# Replacing residues in a nanobody against a GCN5-related N-acetyltransferase

Our target is a bacterial GCN5-related N-acetyltransferase: MPLTWREATAADLPLLAEWNHQLIRDEGHRNAMTVPELIERMQGWLRAEYQAIVFCAAGEPVAYALYRHDDESLYLRQFFVRRDRRRLGLGRAAITALRHEIWPQETRLTLDVLCGNTAGIAFWHAVGYRDYCLTLEIPPA

Our starting nanobody, numbered sequentially rather than by an antibody scheme: QVQLQESGGGLVQPGGSLRLSCAASGTISSLYYVGWYRQAPGKERELVASISRSGSTLYAESVEGRFTISRDNVKNTLYLQMNSLKPEDTAMYYCRDIGRNSWGQGTQVTVSS

In silico complex, binder last:
């Protein structure tokens, strides 16, 4: 069944926030926000500079992408494939749709991935991203 | 960096037809993911129809079967053919380049007897 897609609406916020909560755990982020707090943040982002695309298979939501336009790049902040639909090629298909059908081709594409997320890094390399720079930190005392 | 200009709005009787056009200009190579939105008085702006670069379409349930979105990639122009118009279709209609998140200024469609 081919992927279809649509721009997210306010009706999608509970679903996207629940998926964002799962994404935070999947990637090991140090974010303790609850689903209601994630709804509020997502709503604020979508009212401002962010856009979200919901991907569907057979009429059922299966993934989303949250991104924004910067001056010279398009920054992908979140990307999540439903846990029970993984390893079916949906992630690659969704990125292909973004790159070839949705996003303007003249735009530089960027994202961040945690250094310890080796599976995520491998995925992003496979879909065409390459390393550009490193963010280094001195953690607070 | 893209400018969008809608045209083709107006006053029409119920059951009538209108064709909206959206001309894109600016420093762009082509349109990618584009669509029509509408906003009725006192309501939120809502998607009417969208079309991808390759021509895949999506319609709101309220307009499916009556409206047809299309695009001309040579002219960088987006169209909305609106048939069997109803009073509830009355709204300001906006063209949007979804991929660049840019909006047109809108064209009014009014359906009344």
């Amino acid at each position: 069944m081919p992927l279809t897609w649509r721009e997210a609406t306010a009706a999608d916020l509970p679903l996207l926030a629940e998926w964002n909560h799962q994404l935070i755990r999947d990637e090991g982020h140090r974010n303790a926000m609850t689903v209601p707090e994630l709804i509020e943040r997502m709503q604020g982002w979508l009212r401002a500079e962010y856009q979200a695309i919901v991907f569907c298979a057979a009429g059922e939501p299966v993934a989303y992408a949250l991104y924004r336009h910067d001056d010279e790049s398009l920054y992908l902040r979140q990307f999540f494939v439903r846990r029970d639909r993984r390893r079916l090629g949906l992630g690659r298909a969704a990125i292909t749709a973004l790159r070839h059908e949705i996003w303007p081709q003249e735009t530089r594409l960027t994202l961040d991935v945690l250094c310890g997320n080796t599976a995520g890094i491998a995925f992003w390399h496979a879909v065409g991203y390459r390393d550009y720079c490193l963010t280094l930190e001195i953690p607070p005392a | 960096q893209v400018q969008l200009q809608e045209s083709g709005g107006g006053l029409v009787q119920p059951g009538g037809s209108l064709r909206l056009s959206c001309a894109a200009s600016g420093t762009i190579s082509s349109l990618y993911y584009v669509g029509w939105y509408r906003q009725a008085p006192g309501k939120e702006r809502e998607l009417v129809a969208s079309i991808s670069r390759s021509g895949s379409t999506l319609y709101a349930e309220s307009v499916e079967g009556r409206f047809t979105i299309s695009r001309d990639n040579v002219k960088n122009t987006l169209y909305l053919q609106m048939n069997s118009l109803k009073p509830e279709d009355t709204a300001m209609y906006y063209c949007r380049d979804i991929g660049r998140n840019s909006w047109g200024q809108g064209t009014q469609v009014t359906v009344s007897s």

Every structure and binding effect here comes from computation, not from experiment.

## CDR2 and the target's E101

We begin with the starting nanobody as our template and make S54→K in CDR2. The mutant ranks about the same. Serine hydrogen-bonds to the target's E101 through both backbone and side chain, while lysine lies against that glutamate and forms a salt bridge. The binder's Y32 also loses its hydrogen bond to the target's Q105. The exchanges seem to balance, and we keep serine.

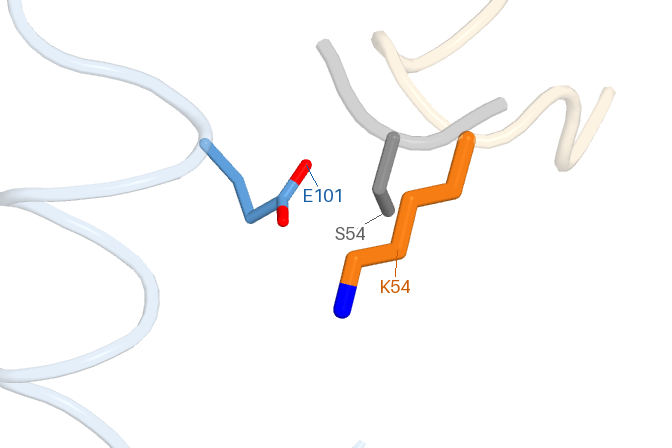
S54→K beside the target's E101, with the old side chain in gray, the new one in orange and the target in blue. Throughout, dashed lines are the polar contacts of just the one model drawn; the description keeps to bonds found in a majority of the models.

Next door, R53→Q is predicted to bind far worse. Arginine rests against the target's E101, and its backbone hydrogen-bonds to that residue. With glutamine, the nanobody cannot be placed reliably. Glutamine has the same backbone, so we can infer that the arginine side chain matters.

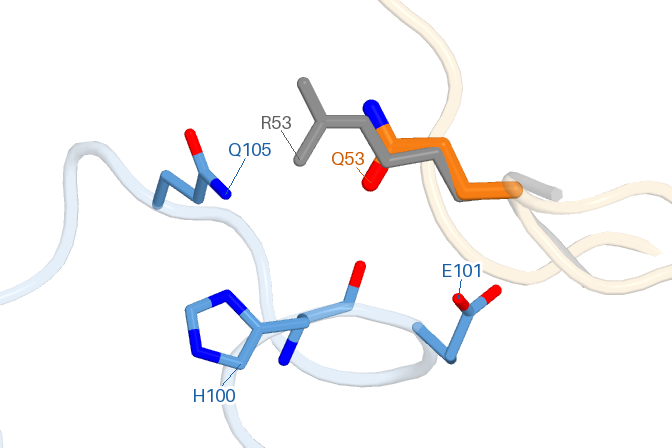
R53→Q, overlaid on the template's pose near the target's H100, E101 and Q105.

## CDR3 and the target's H69 and E106

Now to CDR3, where G99→N comes out far behind in the prediction. The glycine backbone hydrogen-bonds to H69, on a strand of the target, but the mutant has no dependable binding position. Perhaps the loop comes too close here to leave room for a side chain.

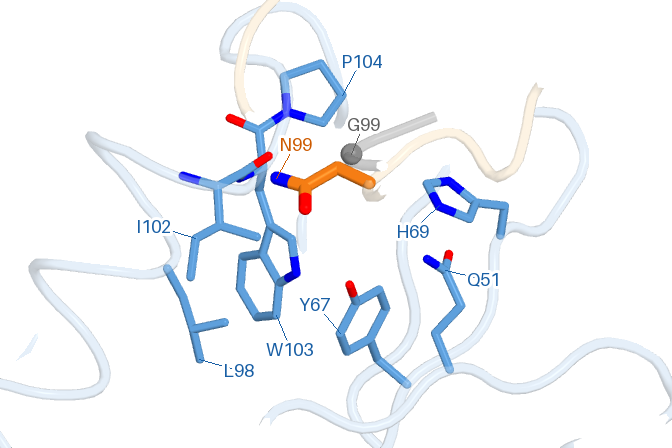
G99→N, overlaid on the template's pose among target residues including Y67, H69 and W103.

With R100→N, computed binding goes down. Arginine lies against the target's P104 and makes a salt bridge with its E106. The mutant's placement is uncertain, but a short, neutral asparagine cannot supply that charge pairing, which may account for the loss.

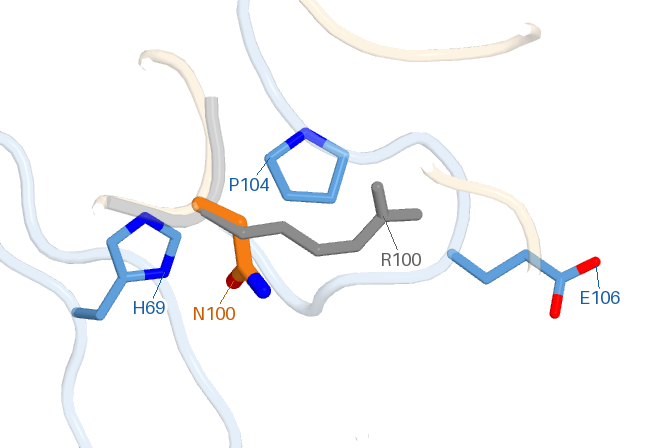
R100→N near the target's H69, P104 and E106.

What about G99→Q? It ranks far worse. Where glycine offers a backbone hydrogen bond to the target's H69, glutamine leaves no arrangement we can trust. Putting the amide on a longer, more flexible arm apparently solves nothing.

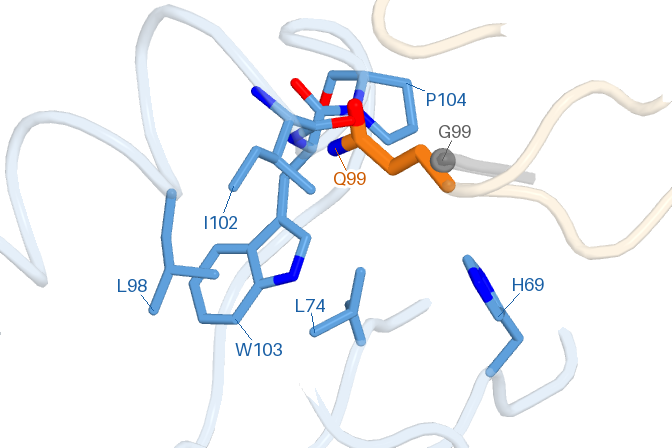
G99→Q, superimposed on the template's pose near target residues including H69, L74 and I102.

## The CDR loops, between helix and strands

In CDR1, the replacement Y33→V is predicted to be harmful. Tyrosine sits against the target's W5, on a strand, and I102, in a helix. The valine mutant has no clear binding position. Its short, branched side chain may take up space without reproducing the ring's contacts.

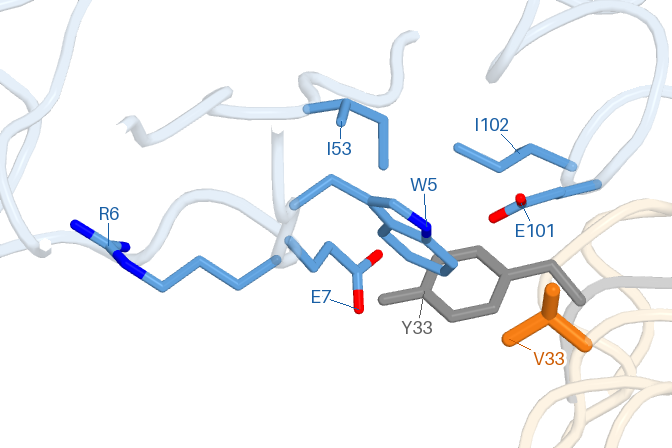
Y33→V near target residues including W5, E7 and I102.

Back in CDR2, R53→S sends computed binding sharply down. Arginine's contacts with the target's E101 give way to an uncertain complex. Serine, like glutamine, is shorter and uncharged, so length, charge or both may count beside this glutamate.

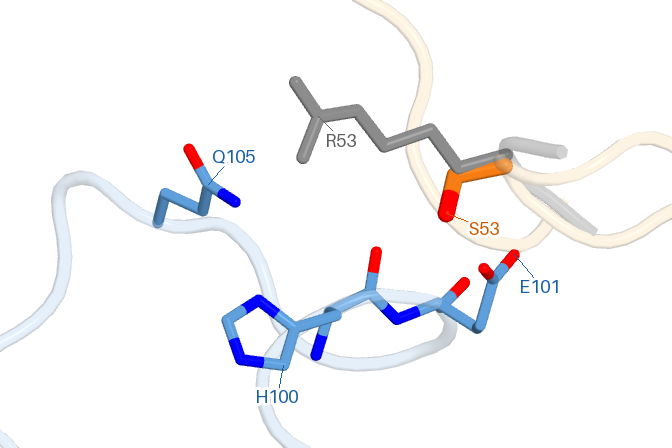
R53→S, laid over the template's pose beside the target's H100, E101 and Q105.

Returning to CDR3, G99→D is predicted to bind much worse. We lose any reliable placement, so glycine's backbone bond to the target's H69 cannot be followed. Neutral side chains also do badly here, which points to bulk or backbone shape more than charge.

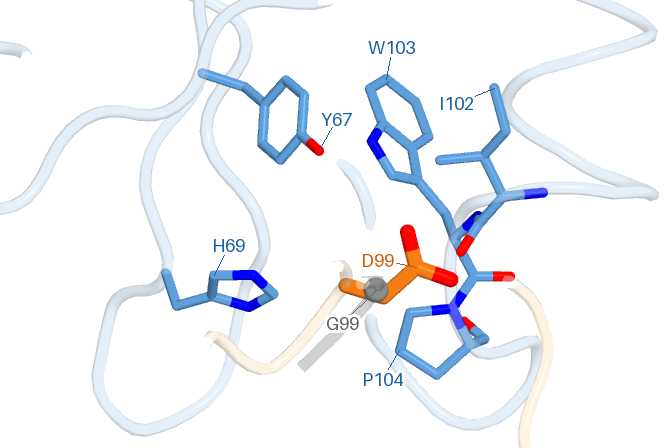
G99→D, overlaid on the template's pose near target residues including Y67, H69 and P104.

One residue earlier, I98→P falls far behind in the prediction. Isoleucine hydrogen-bonds through its backbone to the target's Q51, whereas the mutant finds no convincing fit. Proline lacks a backbone NH and restricts the chain's angles, and either could disturb this loop.

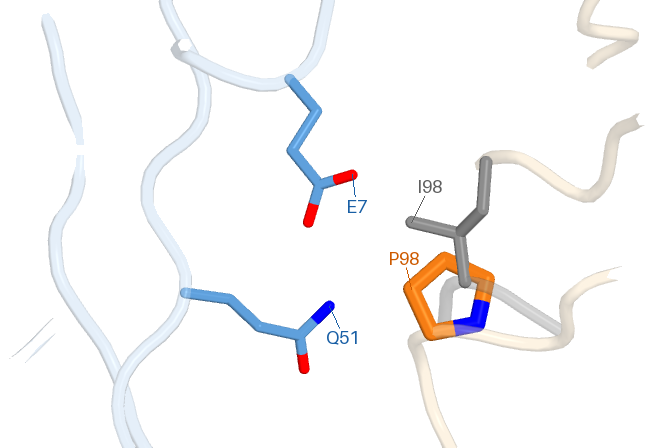
I98→P, superimposed on the template's pose beside the target's E7 and Q51.

In CDR1 again, Y33→R ranks far worse. Tyrosine's contacts with the target's W5 and I102 have no trustworthy counterpart in the mutant. A long, charged side chain probably suits that hydrophobic patch poorly. Our template is still the starting nanobody.

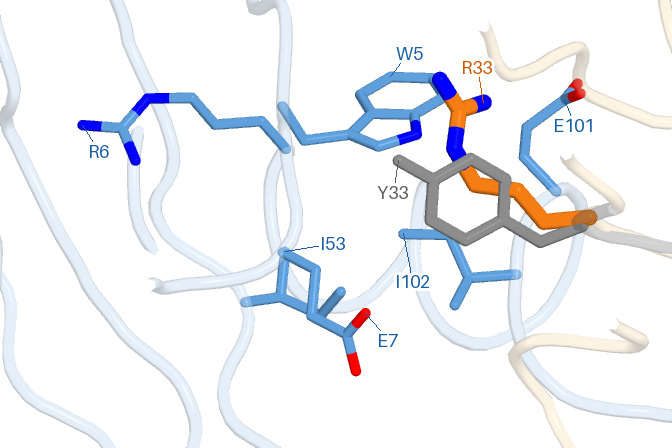
Y33→R, laid over the template's pose among target residues including W5, I53 and I102.

## CDR1 and CDR2 along the target's helix and loop

Take S30→G, in CDR1. Computed binding goes up, and this becomes the template. Neither residue makes a lasting contact with the target, but other positions change. The binder's S29 gains a hydrogen bond to the target's E106, and the binder's R53 gains one to the target's backbone at H100. The binder's Y32 gives up its bond to the target's Q105. Glycine's flexibility may let the loop settle more comfortably.

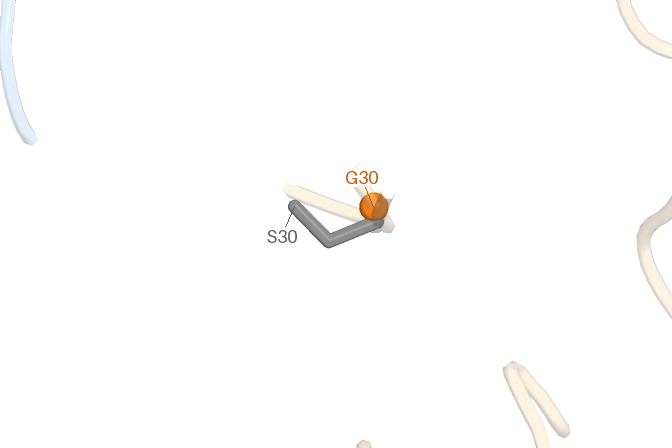
S30→G, with no target residue near enough to be drawn.

In CDR2, S52→G comes out ahead in the prediction, and we carry it forward. Both serine and glycine only graze the target's W5 and E101. But notice the binder's Y33: it gains a hydrogen bond to the target's backbone at E7, and a backbone-to-backbone bond with E101. The binder's S29 now also rests against the target's E106. Removing the side chain plausibly lets CDR1 draw closer.

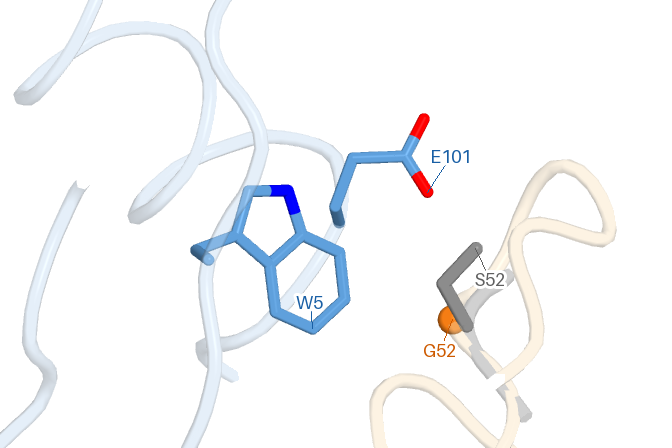
S52→G beside the target's W5 and E101.

At the same position, G52→P ranks worse, so glycine stays. Proline makes fuller contact with the target's W5, yet the binder's Y33 loses its new hydrogen bonds, and the binder's Y32 loses contact with the target's I102. A local gain seems to cost more in the neighbouring loop.

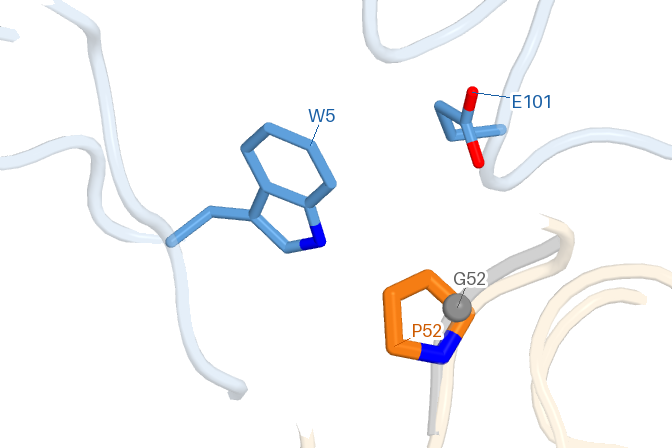
G52→P beside the target's W5 and E101.

## CDR3 and the target's E7 and Q51

At the base of CDR3, R96→G is predicted to be very harmful. Arginine forms a salt bridge with the target's E7, and without that side chain the nanobody's position is unresolved. Losing the charge pair is the simplest explanation, though a looser loop could contribute.

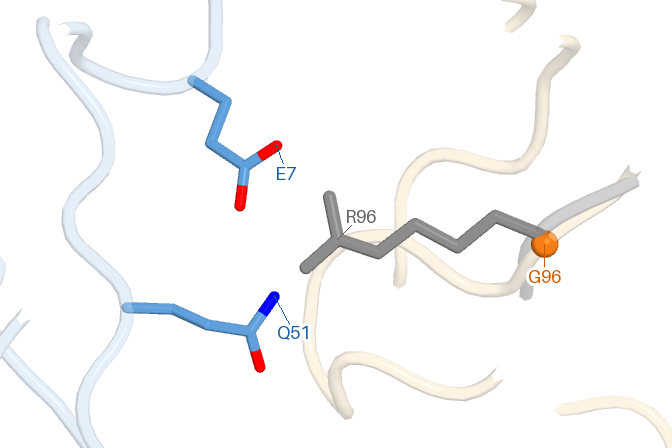
R96→G, overlaid on the template's pose near the target's E7 and Q51.

Further along, N101→I makes computed binding drop steeply. Asparagine lies against the target's Q51, while the isoleucine mutant cannot be positioned with confidence. A branched hydrocarbon may suit that polar neighbour poorly, although this contact hardly explains so large an effect. The template is unchanged.

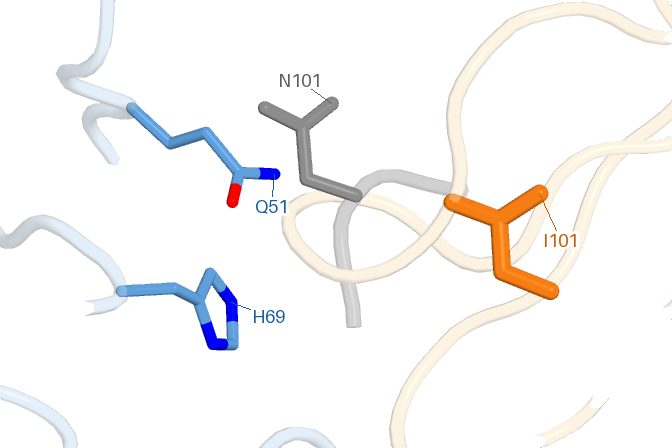
N101→I, superimposed on the template's pose near the target's Q51 and H69.

## Around the target's E101 and I102

Now consider Y33→G, in CDR1. It is predicted to bind better, and becomes the template. Tyrosine's contacts with the target's W5, I53 and I102 go, as does its hydrogen bond to E7. Glycine keeps the backbone-to-backbone bond with the target's E101 and adds one with I102, while the binder's I98 comes to rest against the target's W5 and E7. The binder's Y32 loses contact with the target's E101, and its R53 loses the bond to the target's H100.

Why glycine, when valine and arginine rank worse? Possibly only complete removal of the side chain allows the backbone pairing and I98 packing that make up for the ring. Those mutants lack G30 and G52, however, so the comparison is imperfect.

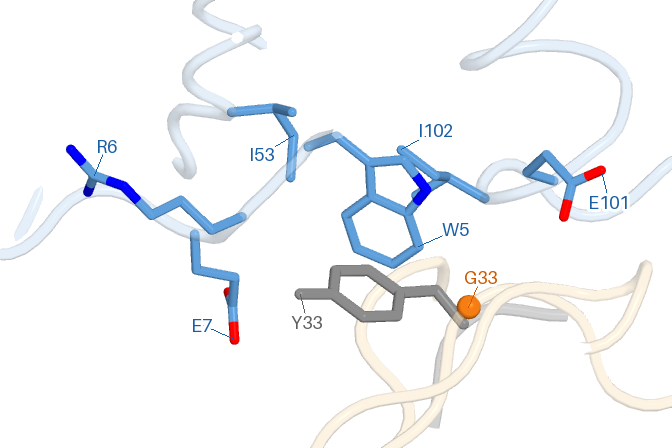
Y33→G among target residues including W5, E7, E101 and I102.

In CDR2, R53→Y ranks far worse, and we keep arginine. Arginine lies against the target's E101 and pairs backbones with it. With tyrosine, the nanobody is modelled in a different pose, where this residue's backbone hydrogen-bonds to the target's E18. As with glutamine and serine, the original arrangement seems to depend on arginine.

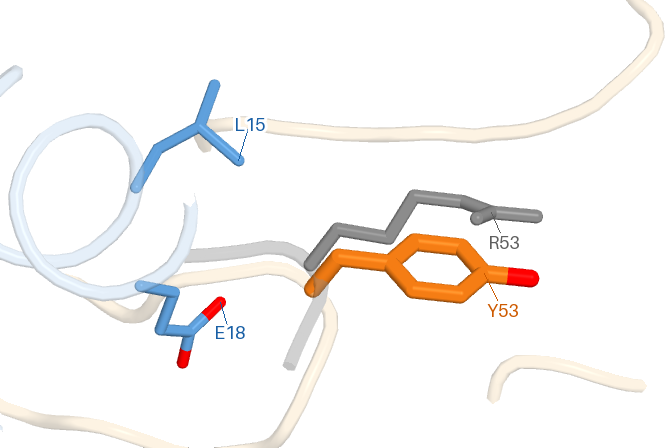
R53→Y near the target's L15 and E18, with the template laid onto the mutant's pose.

## What this target wants from a binder

The best design combines S30→G, S52→G and Y33→G. It ranks far better than the start, and its interface is predicted with confidence.

Here is its sequence: QVQLQESGGGLVQPGGSLRLSCAASGTISGLYGVGWYRQAPGKERELVASIGRSGSTLYAESVEGRFTISRDNVKNTLYLQMNSLKPEDTAMYYCRDIGRNSWGQGTQVTVSS

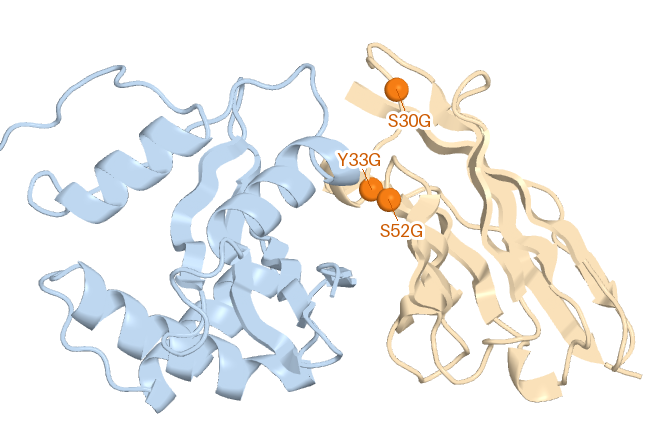
The whole final complex, with the target in pale blue, the binder in pale orange and the changed positions as orange spheres.

The predictions favor arginines facing the target's glutamates: the binder's R96 and R100 form salt bridges with E7 and E106, respectively, and its R53 lies against E101. They also favor close backbone contact, from the binder's G33 to the target's E101 and I102, and from its I98 and G99 to the target's Q51 and H69. Glycines at binder positions 30 and 52 appear to help indirectly. Position 54 accepts serine or lysine, and position 101 prefers asparagine to isoleucine.

Around these, the binder's aromatic Y32 covers the target's I102 through Q105, its L58 meets R6, and its S29 and Y37 hydrogen-bond to E106 and E7, though alternatives at these positions are untested.

The predictions argue against replacing those arginines, adding a side chain at 99, putting proline at 52 or 98, or placing valine or arginine at 33. Overall, they favor a nanobody that keeps its charge pairs and leaves its backbone room to approach the target.